The site addressed here, on the bacterial small ribosomal subunit protein bS16, poses a mixed chemical problem. It centres on the end of a helix, where charged and polar side chains lie beside valines, a tryptophan and glycines. A binder has to cover the greasy parts while finding partners for the polar groups it buries. All structures and binding outcomes below are computational predictions, and none comes from an assay.

Target sequence: MVVIRLSRGGAKDRPFYNVVVTDSRNRRDGRFIERVGFYDPSAKEGAEGVRFKLDRVNHWVGVGAQVSDTVARLLKGYKPAAA

Starting antibody Fv: VH: EVQLQESGPSLVKPSQTLSLTCSVTGDSDLAKALSWIRKFPGNKLEYMGYIIHRGITYYHPSLKSRISITRDTSKNQHYLQLSSVTTEDTATYYCANLALAYWGEGTLVTVSA VL: DIVLTQSPATLSVTPGDSVSLSCRASQSVFNLLHWYQQKSHESPRLLIKYASTRESGIPSRFSGSGSGTDFTLSINSVETEDFGMYFCQQSRNSPLTFGGGTKLEIK

Computed backbone of the complex, before any changes:
């Protein structure tokens, strides 16, 4: 089953997350199919702390991928930069 | 048990709008998110588009100017509209889940003068 | 659009034969290639997902293999209920696309 979830990166005590599409049987921080965004909980005010490739996220949801609760919360509040 | 059932007119005249309903039973997620597919004479399958849980739609580029996919989650129904039809829109129309693992029975729509 | 080319277009066999059906993608779809069966007057039935994973309830005589651009559906010892159309479908990119189909018919 394909899922969209966070994959931890970043340095010790400065977590950074990739938003990844992966097989649910894979380890959380293992191999993945596609990176579709990031979440930087340490981003400074004014810096971009969340980004999604919405066309890719919507594609994967549109083929039945599940979305982790954390990614769903981030998507619900997400406002892409104005065109 | 999950069931998907397409319904609507079997005959539509050219230039009119084709309108179909997909009724969903047995699954609350399917009431929110669904796909539409059609099969032309000659066994060609075409993915038409989807609506996902948040209400975001995707339409096949060749249909983008003529297609509308909507839903009424309180009635467990999804709707397909295809405007300005021609005889080339004659096909069997299916609704299916997003993963395309569960399909309705399909409904044949013929576009003829 | 990712084009899927299926071959052969028609495959005539006797029950008990083993067969292989080919699907080739115009660009890599990784393992995001799925196989469907459709018999006359029925809806498509998912057989194989993600190139090689059988859907629940699908007989073990059906198997899938391949990755990238070249994929195969194998049917060991064809049974009379297996005759019909077979389609491959990719889910790497929108729009989702299907192959043109292979008709499996009785010789």

Residues are numbered sequentially along each chain, not by an antibody scheme. Antibody residues are marked heavy or light.

In the starting model, light CDR-L3 hydrogen-bonds to target Arg56 and His59 and packs on Val63. Light Leu32 and Tyr50 rest on target Trp60 and Val2, respectively, while the heavy chain covers target Asn58, Val61 and Gly62. This design is the current lead until a mutant improves on it.

## Mutant 1: both CDR3 loops

With heavy L98Y and light S94N, predicted affinity falls far below that of the current lead. Heavy Leu98 in CDR-H3 packs on target Gly62, and light Ser94 in CDR-L3 hydrogen-bonds to target His59 through both backbone and side chain. The mutant has no reliable pose. A ring may crowd the glycine, or asparagine may misalign the histidine bonds, but the two effects cannot be separated.

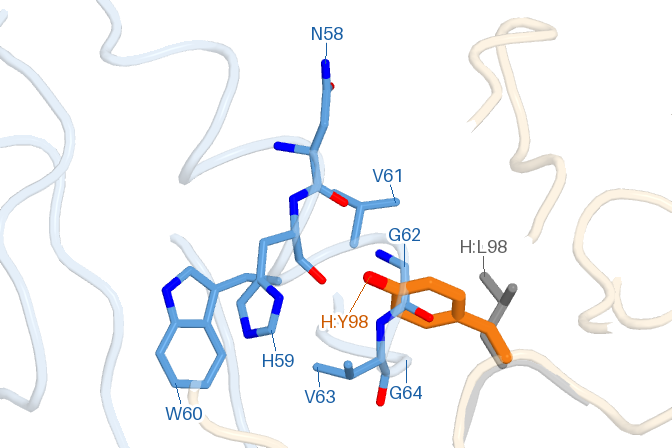
Heavy L98Y near target Val61 to Gly64, overlaid on the earlier pose, with the old side chain gray, the new one orange and target residues blue. Dashes in these pictures mark polar contacts in a single prediction; the text follows the consensus of the predictions, so the two can differ.

## Mutant 2: CDR-H2 and CDR-L3

Carrying heavy H53F and light L96P, the antibody is predicted to bind more strongly than the current lead. Heavy His53 has no steady contact, whereas phenylalanine brushes target Val61, a suitably nonpolar neighbour. Light Pro96 only grazes target Val63, on which leucine packed. Elsewhere, light Arg92 gains a salt bridge to target Glu34. Either change could be responsible, and both are carried forward.

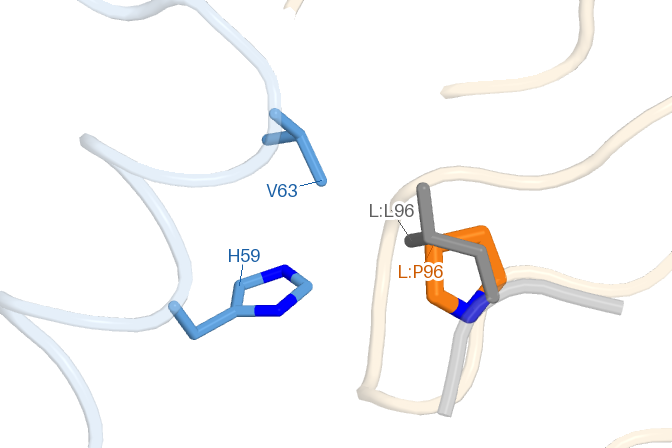
Light L96P beside target His59 and Val63.

## Mutant 3: two histidines

The heavy Y50H/L98H mutant is expected to associate far less readily than the current lead. Heavy Tyr50 in CDR-H2 hydrogen-bonds to the backbone of target Asn58, and both it and heavy Leu98 pack on Gly62. With the histidines, no dependable pose emerges. Plausibly the shorter ring cannot replace the tyrosine hydroxyl's bond, and both replacements make a more polar cover for the glycine.

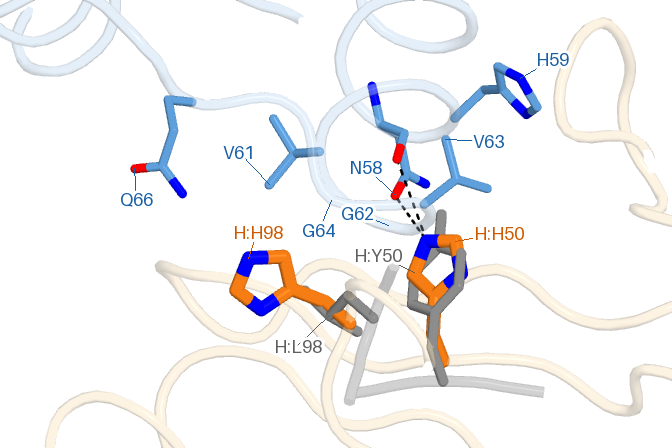
Heavy Y50H/L98H around target Asn58, Val61 and Gly62.

## Mutant 4: tryptophan in CDR-L2

Light T53W lowers computed affinity relative to the current lead. Light Thr53 skims target Arg25, and tryptophan packs against it. Aromatic rings often pair well with arginine, so the contacts do not explain the loss. More contact does not guarantee a better design.

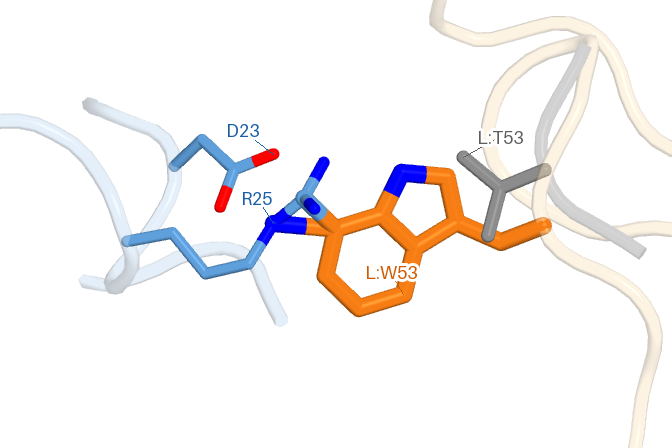
Light T53W near target Asp23 and Arg25.

## Mutant 5: leucine and arginine

Carrying heavy S35L/L98R, the antibody is predicted to be a weaker binder than the current lead. Heavy position 35 in CDR-H1 just reaches target Gly62 as either serine or leucine. Heavy Arg98 keeps the packing on Gly62, extends it to Gly64, and hydrogen-bonds to the backbone of target Val61 and Ala65. Those bonds may not repay the cost of burying a charge, though Leu35 could also be at fault.

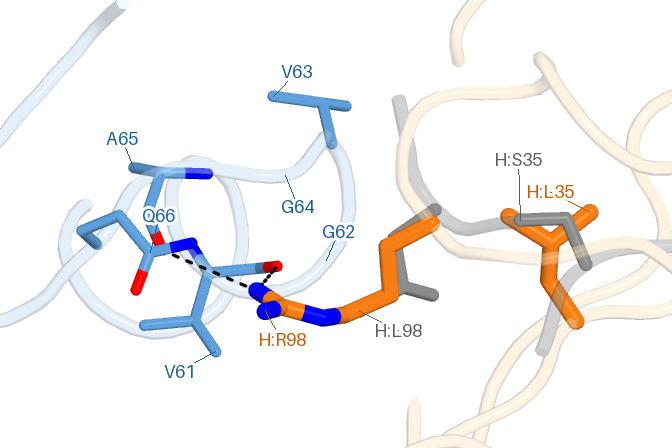
Heavy S35L/L98R beside target Val61 to Gln66.

## Mutant 6: proline in CDR-H1

The heavy S35P mutant is modelled as associating far less readily than the current lead. Heavy Ser35 makes only glancing contact with target Gly62, yet the proline version cannot be placed with confidence. Proline lacks a backbone NH and restricts the chain, so it probably disturbs the strand that supports the binding loops.

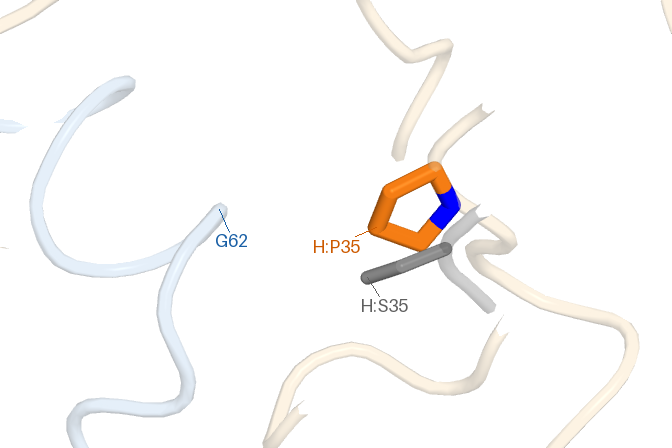
Heavy S35P near target Gly62.

## Mutant 7: CDR-H3 and CDR-L2

With heavy L98F and light Y50R, predicted affinity drops far below the current lead's. Heavy Leu98 lies on target Gly62 and light Tyr50 on target Val2, and the mutant has no trustworthy pose. Arginine is an unpromising partner for valine. This is also another ring at heavy 98, which suggests limited room, although each ring has come with a second change.

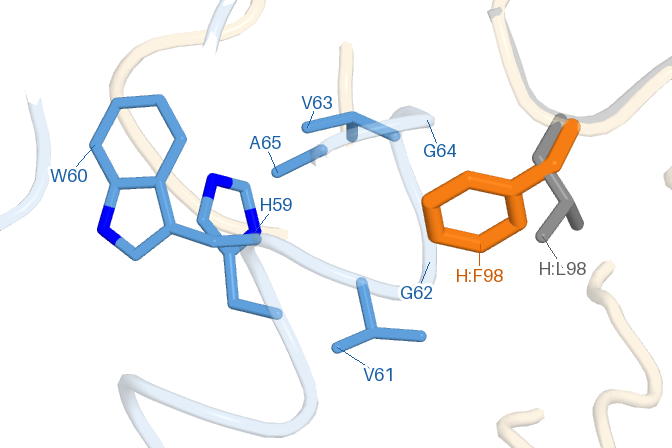
Heavy L98F near target Val61 to Gly64, overlaid on the earlier pose.

## Mutant 8: valine in CDR-L3

Carrying light S91V, the antibody is expected to bind more strongly than the current lead. Like serine, valine hydrogen-bonds through its backbone to target His59 and packs on Val63, but it offers that valine a hydrocarbon surface in place of a hydroxyl. Light Pro96 now packs on Val63 too. Light Arg92 loses both its salt bridge to target Glu34 and an unfavourable approach to Arg56. Better nonpolar packing is a likely reason for the gain, and the change is kept.

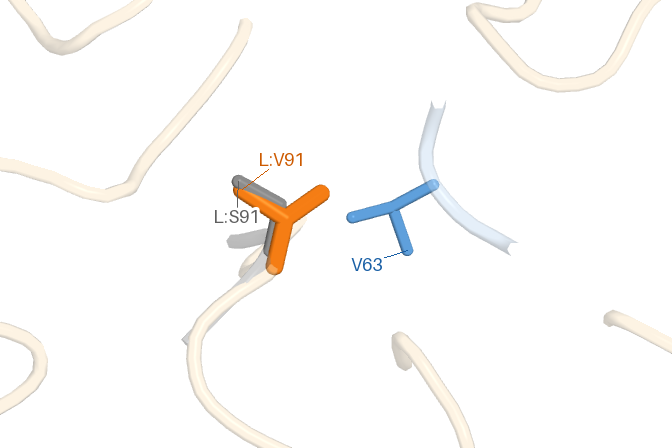
Light S91V against target Val63.

## Mutant 9: three loops together

The mutant combining heavy S35L with light L32P/R92K is predicted to associate far less readily than the current lead. In the lead, heavy Ser35 grazes target Gly62, light Leu32 packs on target Ile33 and Trp60, and the light Arg92 backbone bonds to target Arg56 and His59. No convincing pose remains. Lysine could keep backbone bonds, and mutant 5 held a pose with Leu35, so proline in CDR-L1 is the main suspect, though unproven.

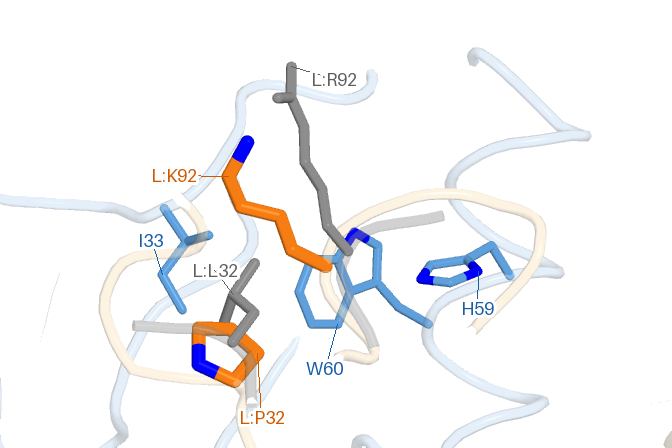
Light L32P/R92K near target Ile33, His59 and Trp60.

## Mutant 10: threonine in CDR-H2

Heavy R54T leaves computed affinity about level with the current lead. Heavy Arg54 packs on target Lys76, while threonine has no lasting contact. Lost packing may be offset by separating two positive charges. The lead keeps its arginine.

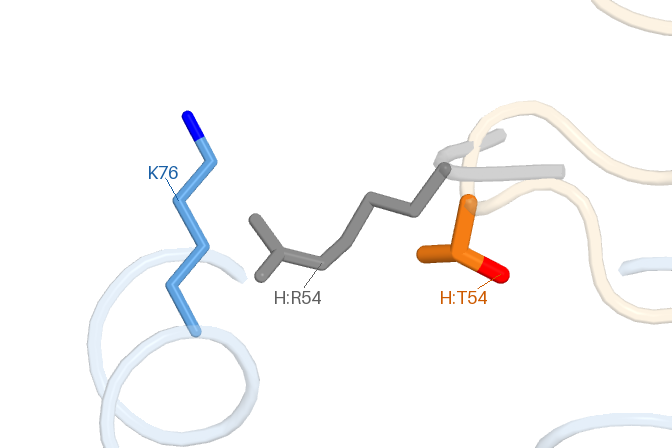
Heavy R54T near target Lys76.

## Mutant 11: tyrosine in CDR-L3

Carrying light N93Y, the antibody is predicted to bind more weakly than the current lead. Light Asn93 hydrogen-bonds to target Arg56, whereas tyrosine merely brushes Arg56 and His59. Light Ser94 also loses its backbone bond to His59, and light Pro96 its packing on Val63. Heavy Tyr47 gains a bond to the target Gly62 backbone and light Phe30 packs on Ile33, but these apparently do not make up for a loosened CDR-L3.

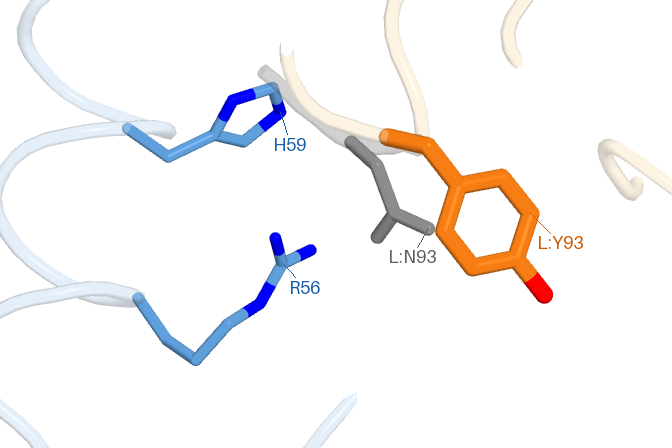
Light N93Y beside target Arg56 and His59.

## Mutant 12: two glycines and an aspartate

The mutant with heavy L98G/A99G and light N93D is expected to associate more readily than the current lead. Heavy Leu98 packs on target Val61 and Gly62, while glycine lightly touches Gly62, Val63 and Gly64. Heavy position 99 skims Val63 and Gly64 both before and after. Light Asp93 turns the hydrogen bond to target Arg56 into a salt bridge. Charge pairing may help, as may a CDR-H3 that fits more easily over the helix end. Neither is isolated, and all three changes are carried forward.

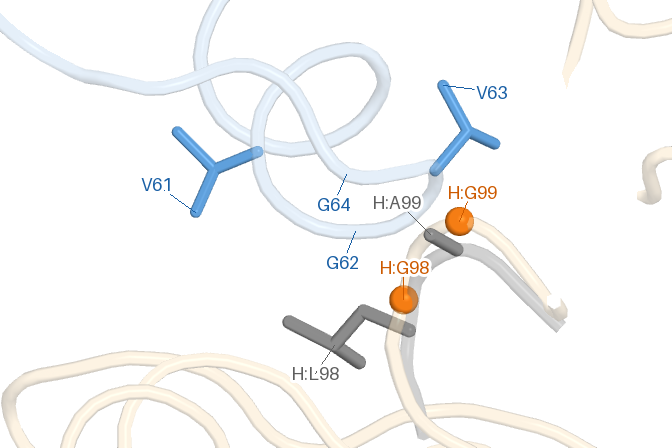
Heavy L98G/A99G over target Val61 to Gly64.

## Mutant 13: CDR-H1 and both CDR3 loops

With heavy A33D/G98N and light S94V, predicted affinity is far below the current lead's. Heavy Ala33 packs on target Gly62, heavy Gly98 lies lightly alongside, and light Ser94 bonds to target His59. The mutant's pose is unresolved. Aspartate and asparagine bring polar groups into a close-fitting region, and valine removes the hydroxyl that serves the histidine. Any of these could contribute.

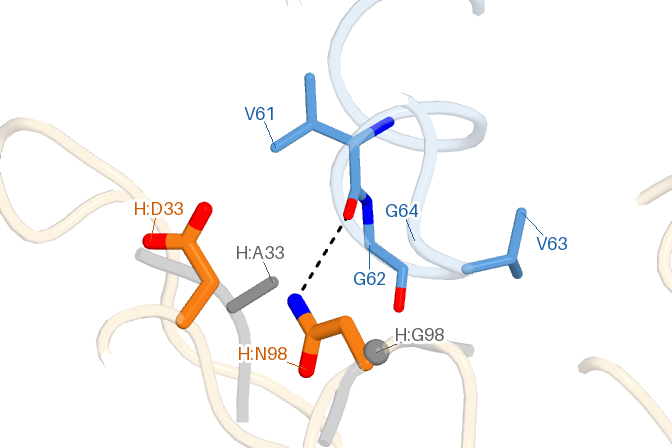
Heavy A33D/G98N around target Val61 to Gly64.

## Mutant 14: leucine in CDR-L2

Carrying light E55L, the antibody is predicted to bind about as well as the current lead. Neither glutamate nor leucine makes steady contact with the target, which probably explains why removing the charge matters so little. The change is not kept.

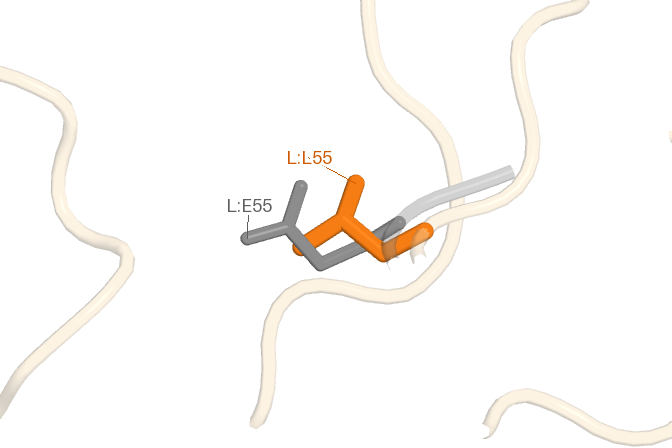
Light E55L, with no target residue close enough to draw.

## Mutant 15: heavy position 54 revisited

Made on the updated design, the heavy R54T mutant is modelled as associating about as readily as the current lead. Heavy Arg54 now only grazes target Leu75 and Lys76, and threonine has no persistent contact. Heavy Phe53 gains packing on target Ala72 and Lys76, while light Leu32 loses it on Ile33. These shifts may cancel, and the lead is unchanged.

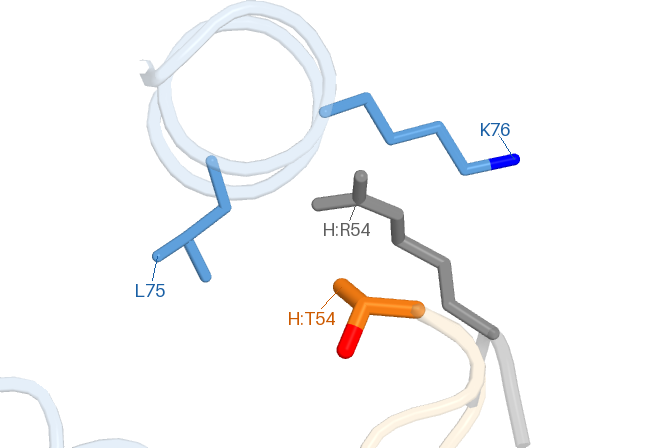
Heavy R54T near target Leu75 and Lys76.

## Mutant 16: glutamate in CDR-H3

Heavy G98E sharply lowers computed affinity relative to the current lead. Glycine lightly touches target Gly62, Val63 and Gly64, whereas glutamate packs on Gly64 with no salt bridge. A helix's C-terminal end presents backbone carbonyls, which are likely to repel a carboxylate. This fits the milder setback in mutant 5, where arginine could donate hydrogen bonds to that backbone.

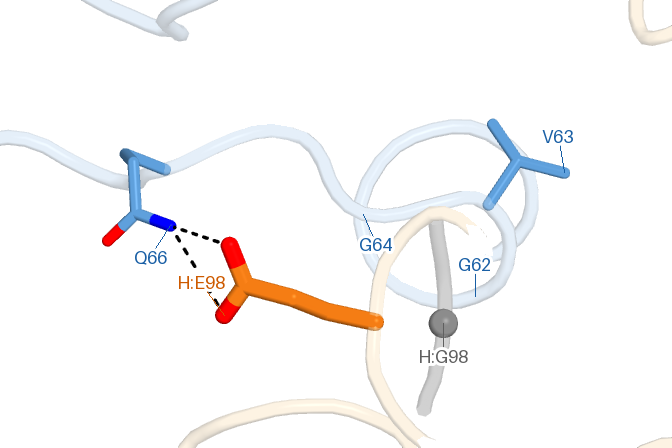
Heavy G98E beside target Gly62 to Gly64 and Gln66.

## Mutant 17: all three light loops

Carrying light L32R/Y50H/P96I, the antibody is expected to bind far more weakly than the current lead. Light Leu32 packs on target Ile33 and Trp60, light Tyr50 on Val2, and light Pro96 on Val63. The mutant yields no credible pose. Arginine and histidine make nonpolar contacts more polar, and isoleucine may reshape CDR-L3, but their separate effects are unknown.

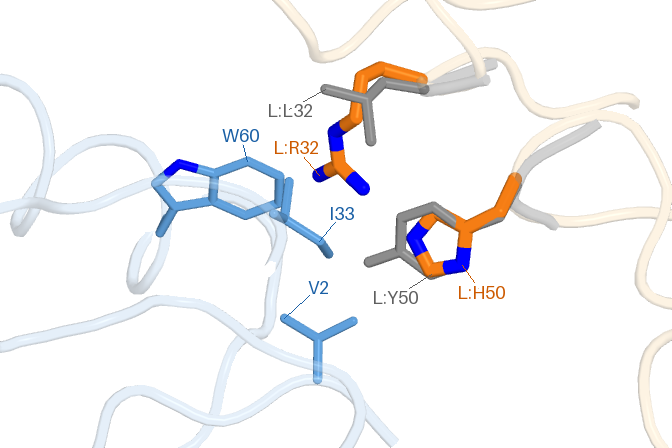
Light L32R/Y50H near target Val2, Ile33 and Trp60, overlaid on the earlier pose.

## What the predictions favor

The best design overall is mutant 12, which carries heavy H53F/L98G/A99G and light S91V/N93D/L96P. It is predicted to bind far better than the starting antibody, with moderate confidence in the modelled interface.

Final antibody Fv: VH: EVQLQESGPSLVKPSQTLSLTCSVTGDSDLAKALSWIRKFPGNKLEYMGYIIFRGITYYHPSLKSRISITRDTSKNQHYLQLSSVTTEDTATYYCANGGLAYWGEGTLVTVSA VL: DIVLTQSPATLSVTPGDSVSLSCRASQSVFNLLHWYQQKSHESPRLLIKYASTRESGIPSRFSGSGSGTDFTLSINSVETEDFGMYFCQQVRDSPPTFGGGTKLEIK

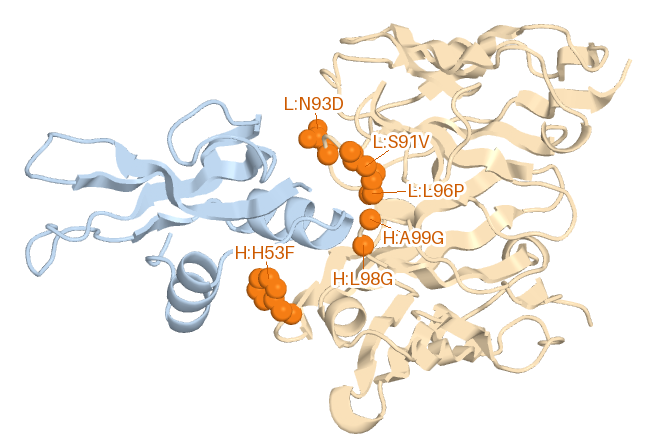
The whole final complex, with the target pale blue, the antibody pale orange and side chains that differ from the start as orange spheres.

The predictions favor a CDR-L3 that serves both the polar and the nonpolar faces of the helix. Light positions 91, 92 and 94 supply backbone bonds to target His59, Ser94 adds its hydroxyl, and Asp93 pairs with target Arg56. Light Val91 and Pro96 give target Val63 compact nonpolar cover, with Val91 the only gain traced to a single change. Light Leu32 covers target Ile33 and Trp60, and light Tyr50 covers Val2.

On the heavy side, the favored design keeps Tyr50 bonded to the backbone of target Asn58 and His59, with nonpolar Ile52 and Phe53 on Val61. Small residues, Ala33 and glycines at 98 and 99, sit around the helix end. Heavy 54 and light 55 tolerate the replacements tried.

The clearest things to avoid are glutamate at heavy 98, proline at heavy 35, tyrosine at light 93 and tryptophan at light 53. Combined changes also caution, less conclusively, against rings at heavy 98 and against polar or charged replacements for the residues covering target Val2, Trp60 and Gly62.